# Editing a minibinder against a Betaproteobacteria transcriptional regulator

The target is a transcriptional regulator from Betaproteobacteria.

Target sequence: MSQSSESVVTASTSTFEKTLLVVLGEASLEKPLLKLAKLMGALGYTVHDVRGGGSWGTRDALWEADRSIELKFICAPDVAHSMANAIIANYAEHFALSLYLSPVEVLRGHKF

Starting binder: MSKVIKNPRLKRLAALLLAIRVLYYRAANGRMSPEIARRYFRRFAELFATATPEEQEEFREFLADDDDDDF

Modelled complex:
């Protein structure tokens, strides 16, 4: 496990494989999704205020009270996938959101 | 961090409850039909009723510690 991760990078630096989950959605989802993420095992997060548009739909900040946000979580792959599935299953029908997952290498694995 | 939910049923209950809070807020502000929040509450109640008493108590304990800055 950890030995194969160490063979991916230079001899002086170890990396660990984790998964980045990004949720783009309504600002009203910040508190509930941060709470859900904590309960499901995420150890930290990043939040950005964002604006977006295009064929996938957009809500501007004024309408929603009501800005759009981007939430980022880096966590173990099973945690990230479980979170993504829960968010899709319970929020996607009635909330404006999009999600994606990306493999990432991190340099301080115990923080993720 | 000992507060991580491992039980799949409780994970789903948490996701539903947290969604319901937002749905009620939007309905109260006239931005969404209250029927949507009621449908979610029905789903939550049905799932909660199938949980054992031990699972129900564990769920309440996870949510009683409501400190949002507590990552």
């Amino acid at each position: 496990m950890s030995q194969s991760s160490e063979s991916v990078v230079t001899a002086s630096t170890s990396t660990f494989e984790k998964t980045l989950l990004v949720v783009l959605g309504e600002a009203s989802l910040e508190k509930p999704l941060l709470k859900l993420a904590k309960l499901m095992g995420a150890l930290g997060y990043t939040v950005h205020d964002v604006r977006g548009g295009g064929s996938w739909g957009t809500r501007d900040a004024l309408w929603e009270a009501d800005r759009s946000i981007e939430l980022k979580f880096i966590c173990a792959p099973d945690v990230a996938h479980s979170m993504a599935n829960a968010i899709i299953a319970n929020y996607a029908e009635h909330f404006a959101l999009s999600l994606y997952l990306s493999p990432v290498e991190v340099l301080r694995g115990h923080k993720f | 961090m000992s507060k991580v939910i491992k039980n799949p049923r409780l994970k789903r209950l948490a996701a539903l409850l947290l969604a319901i809070r937002v749905l009620y807020y939007r309905a109260a502000n006239g931005r969404m039909s209250p029927e949507i929040a009621r449908r979610y509450f029905r789903r939550f109640a049905e799932l909660f009723a199938t949980a054992t008493p031990e699972e129900q108590e564990e769920f309440r304990e996870f949510l009683a510690d409501d400190d949002d800055d507590d990552f």

Every structure and outcome here comes from computational prediction, not laboratory measurement.

## Round 1: L18I

L18I ranks far better than the starting binder and is kept. In the binder's first helix, either side chain sits against target P32, K35 and L36. Isoleucine branches closer to the backbone and may fit this largely nonpolar patch more snugly, though the shared contacts don't explain so large a gain.

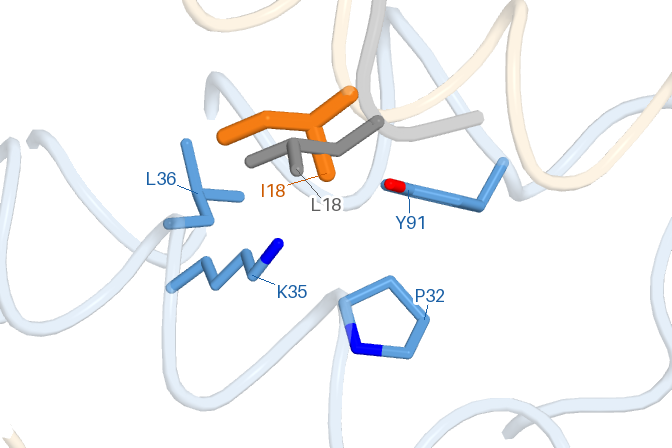
L18I with target P32, K35, L36 and Y91; in close-ups, the old side chain is gray, the new one orange and target residues blue. These views use one predicted model apiece and draw its polar contacts as dashes; a bond that most other predictions lack is treated as absent in the text.

## Round 2: V22A+R26K

With V22A+R26K, predicted binding improves, and both first-helix edits carry forward. The smaller A22 still touches target P32 and F95. Binder K26 preserves the salt bridge to target E26 and the contact with F95, and hydrogen-bonds to the target's H94 backbone, as arginine does in some models. Neither edit can take the credit alone.

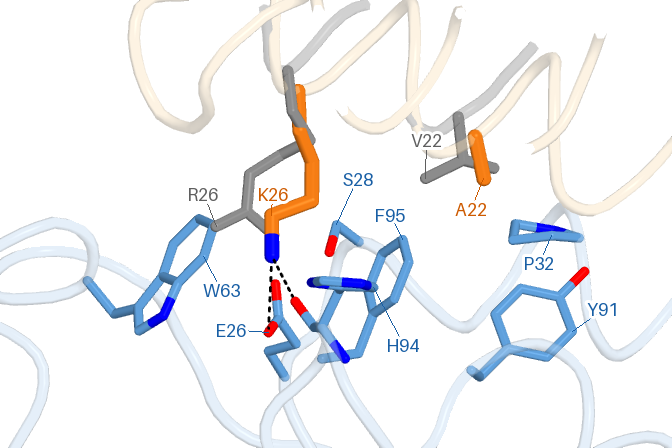
V22A+R26K amid target E26, P32, Y91, H94 and F95.

## Round 3: D68A

D68A leaves predicted binding about the same and is dropped. Neither side chain at this position in the binder's tail holds on to the target, so the charge seems dispensable.

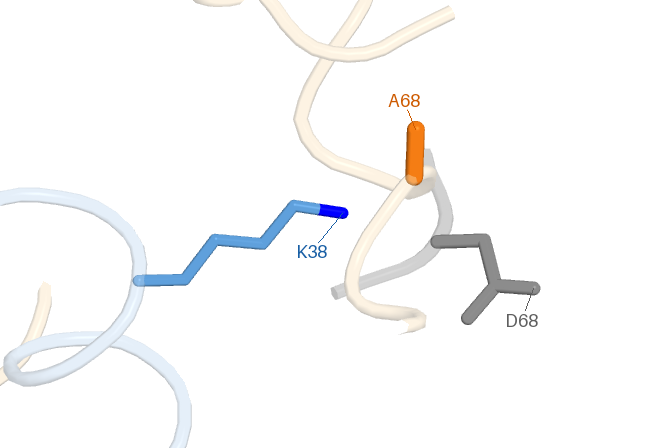
D68A with target K38.

## Round 4: L23G+K26L

L23G+K26L is computed to be strongly unfavorable and is discarded. Binder L23, in the first helix, lies against the rings of target H94 and F95, while glycine only grazes F95. Leucine at binder position 26 still reaches target F95 but loses lysine's salt bridge and hydrogen bond. Either edit could be costly.

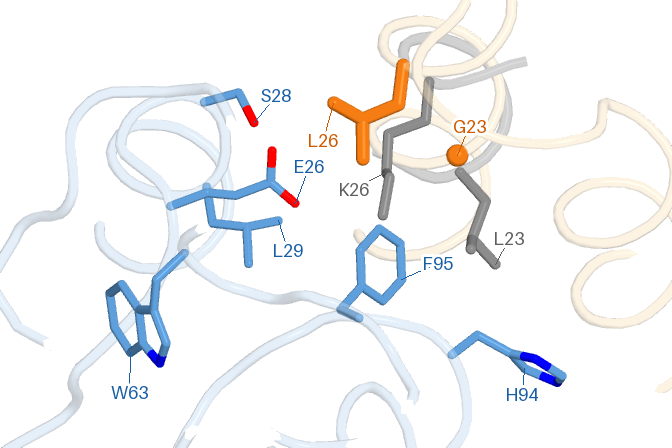
L23G+K26L near target E26, W63, H94 and F95.

## Round 5: L23G+F71L

L23G+F71L ranks far worse than the best design so far. Glycine again gives up most of the packing against target H94 and F95. At the binder's tip, F71 covers target A37 and A42 through Y45, whereas leucine just brushes target K35. Two large drops now share L23G, making it the likelier cause, though it isn't tested alone.

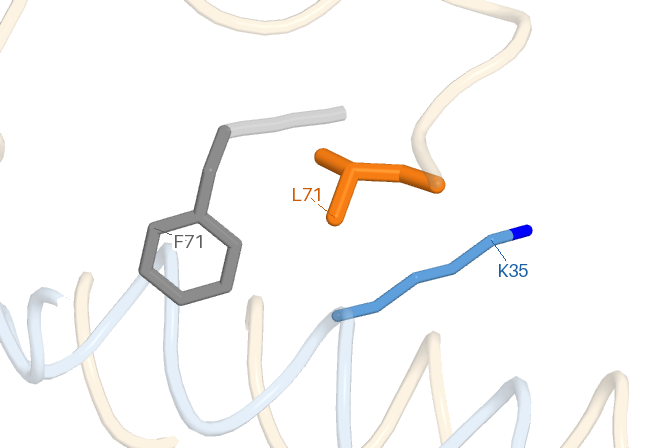
F71L near target K35, with the old binder laid onto the new pose.

## Round 6: D69L

Predicted binding is essentially unchanged by D69L, which is not kept. The tail aspartate only skims target K38, and leucine finds no lasting partner. A hydrophobic side chain apparently has little to gain here.

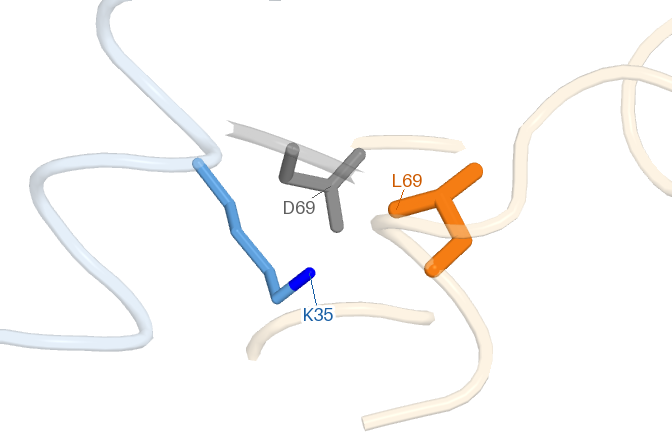
D69L near target K35, with the old binder overlaid on the new pose.

## Round 7: F71M

F71M ranks about level with the best design so far, so phenylalanine stays. Methionine loses the ring's contacts with target A37 and A42 through Y45 at no clear cost. That extensive packing probably contributes little, which also points toward L23G in round 5.

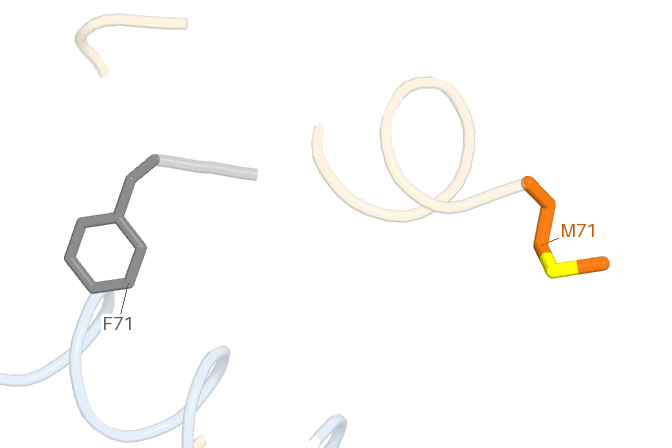
F71M, with the old binder overlaid on the new pose and no target residue close enough to draw.

## Round 8: I36K+D68Q

I36K+D68Q is expected to reduce affinity sharply and is rejected. Position 36, in the binder's second helix, touches target H94 before and after, while binder Q68 makes only a glancing contact with target K38. Since position 68 tolerates alanine, suspicion falls on the lysine, whose charge may sit poorly against the histidine ring.

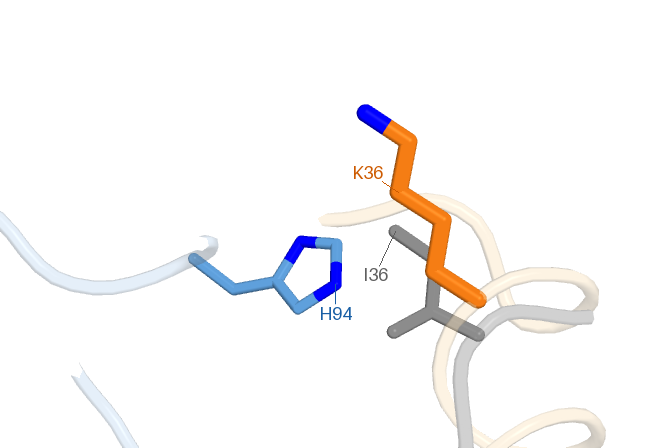
I36K beside target H94.

## Round 9: L23P

On its own, L23P ranks far worse, and leucine stays. Proline retains contact with target F95 but not H94. Nearby, binder A19 loses its backbone hydrogen bond to target Y91, and binder A22 parts from target P32. Proline cannot donate a helical hydrogen bond, so it plausibly distorts this stretch of the first helix.

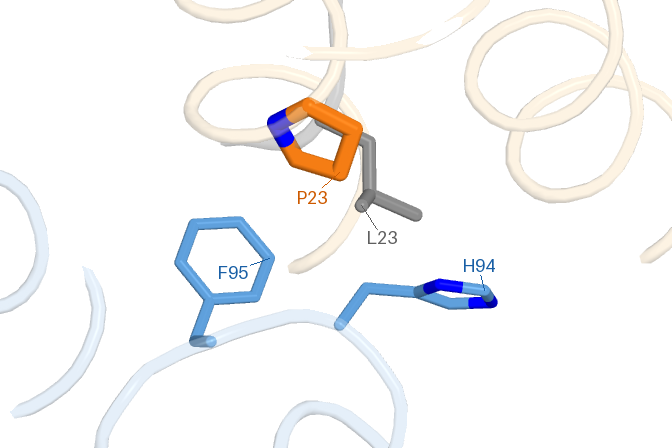
L23P with target H94 and F95.

## Round 10: I18L+K26R

I18L+K26R, which restores two starting residues, greatly reduces predicted binding and is dropped. Arginine matches lysine's contacts with target E26, H94 and F95. Leucine keeps target K35 but trades P32 for L36. Given round 1, losing the isoleucine probably accounts for much of the decline.

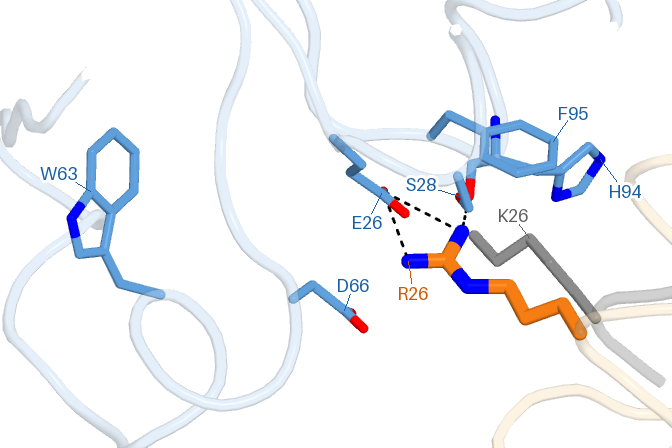
K26R among target E26, W63, D66, H94 and F95.

## Round 11: A15V+R31Y

A15V+R31Y is computed to be unfavorable, so neither edit stays. In the binder's first helix, A15 lightly touches target L36, L39, M40 and N90, and valine also brushes A86. In the following loop, tyrosine rests on target W63 but lacks arginine's faint contact with target D66. Valine's weaker preference for helices or the lost positive charge could be responsible.

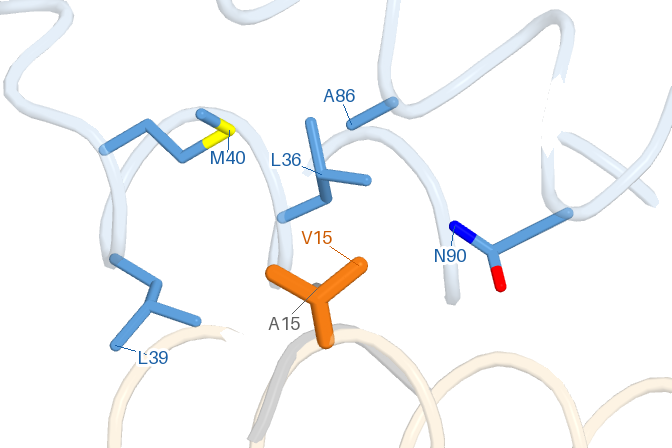
A15V facing target L36, L39, M40, A86 and N90.

## Round 12: A14L

A14L ranks worse and is set aside. Both side chains meet target L39 from the binder's first helix, so the extra bulk finds no new partner. Space may be tight, though the contacts alone don't show why.

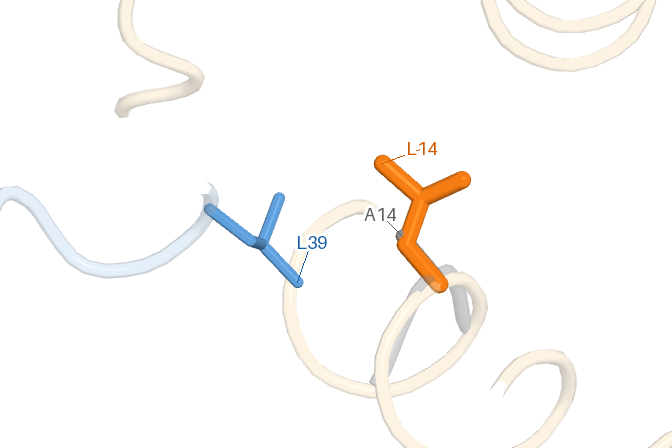
A14L beside target L39.

## Round 13: K26V+I36L

Predicted binding falls steeply with K26V+I36L, which is discarded. This binder cannot be placed reliably on the target, so its new contacts are unknown. Valine cannot reproduce lysine's bonds to target E26 and the H94 backbone, a plausible cause, but reshaping binder I36 beside that histidine may matter too.

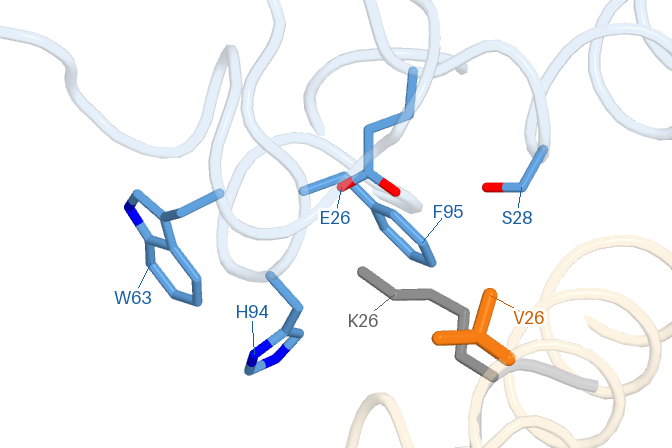
K26V with target E26, S28, W63, H94 and F95.

## Round 14: I36A+L47Q

I36A+L47Q is computed to be roughly neutral and is not adopted. Alanine still reaches target H94, and binder position 47, also in the second helix, has no regular target partner either way. Position 36 seems able to shrink, suggesting that round 8 reflects the arrival of lysine more than the loss of isoleucine.

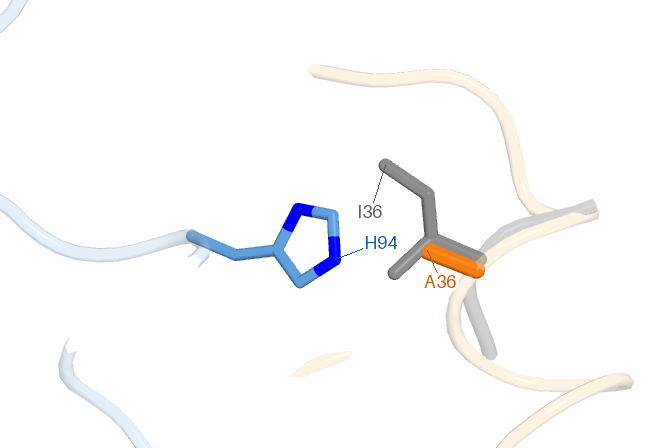
I36A beside target H94.

## Round 15: M32I+T50E

M32I+T50E is expected to enhance affinity, and both edits are kept. In the binder's loop, I32 touches target H94 more lightly than methionine does, while binder R39 gains a hydrogen bond to that histidine. Second-helix position 50 makes no consistent target contact as either residue. A rearrangement around H94 might help, but the same bond appears in round 6 without benefit, so the cause remains open.

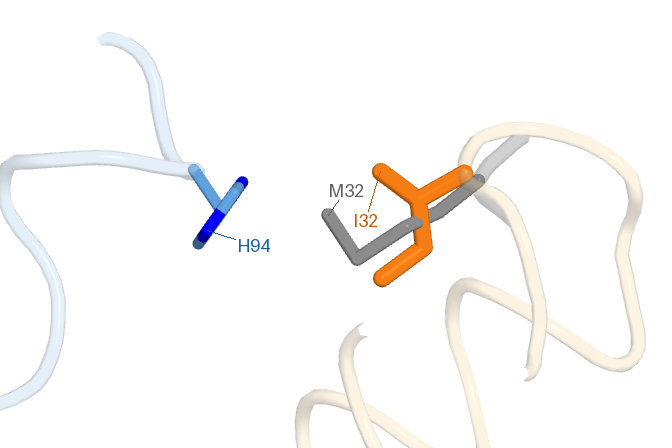
M32I near target H94.

## Round 16: A14V+I32L

A14V+I32L ranks worse than the best design so far and is dropped. Valine keeps alanine's contact with target L39, and leucine sits more fully against target H94 than isoleucine does. The result echoes the cost of enlarging binder A14 in round 12, although the loop edit may contribute.

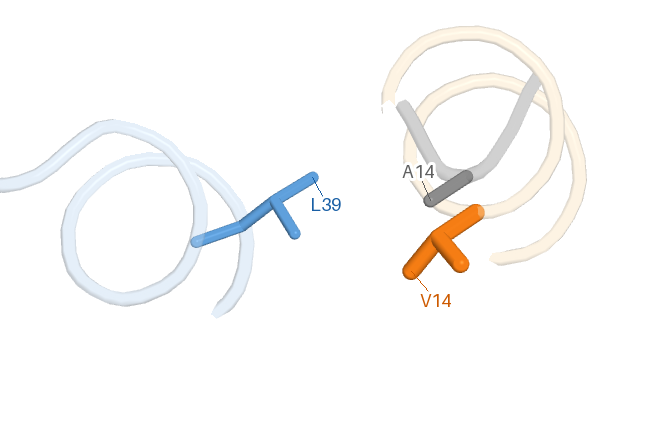
A14V beside target L39.

## The resulting design: L18I+V22A+R26K+M32I+T50E

The best design overall comes from round 15. It ranks far better than the start, and its interface is predicted with confidence.

Final binder: MSKVIKNPRLKRLAALLIAIRALYYKAANGRISPEIARRYFRRFAELFAEATPEEQEEFREFLADDDDDDF

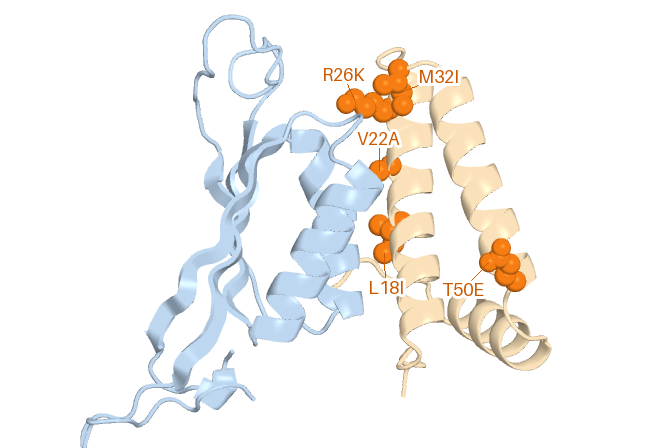
The final complex, with the target pale blue, the binder pale orange and side chains that differ from the start as orange spheres.

## What this target wants from a binder

The predictions favor an interface carried by the binder's first helix. It needs isoleucine at 18 against target P32 and K35, a hydrophobic side chain such as leucine at 23 against target H94 and F95, and a positive charge at 26 to pair with target E26. Alanine suits binder position 14, and alanine at 22 does well together with lysine at 26.

Around target H94, the predictions favor a nonpolar residue at binder position 36, even a small one. Isoleucine at binder position 32 is favored together with glutamate at 50.

On the binder, avoid glycine or proline at 23 and extra bulk at 14, and probably also nonpolar residues at 26, lysine at 36 and the pair A15V+R31Y. Single edits at tail positions 68, 69 and 71 hardly move predicted binding, even when they remove broad contact with the target.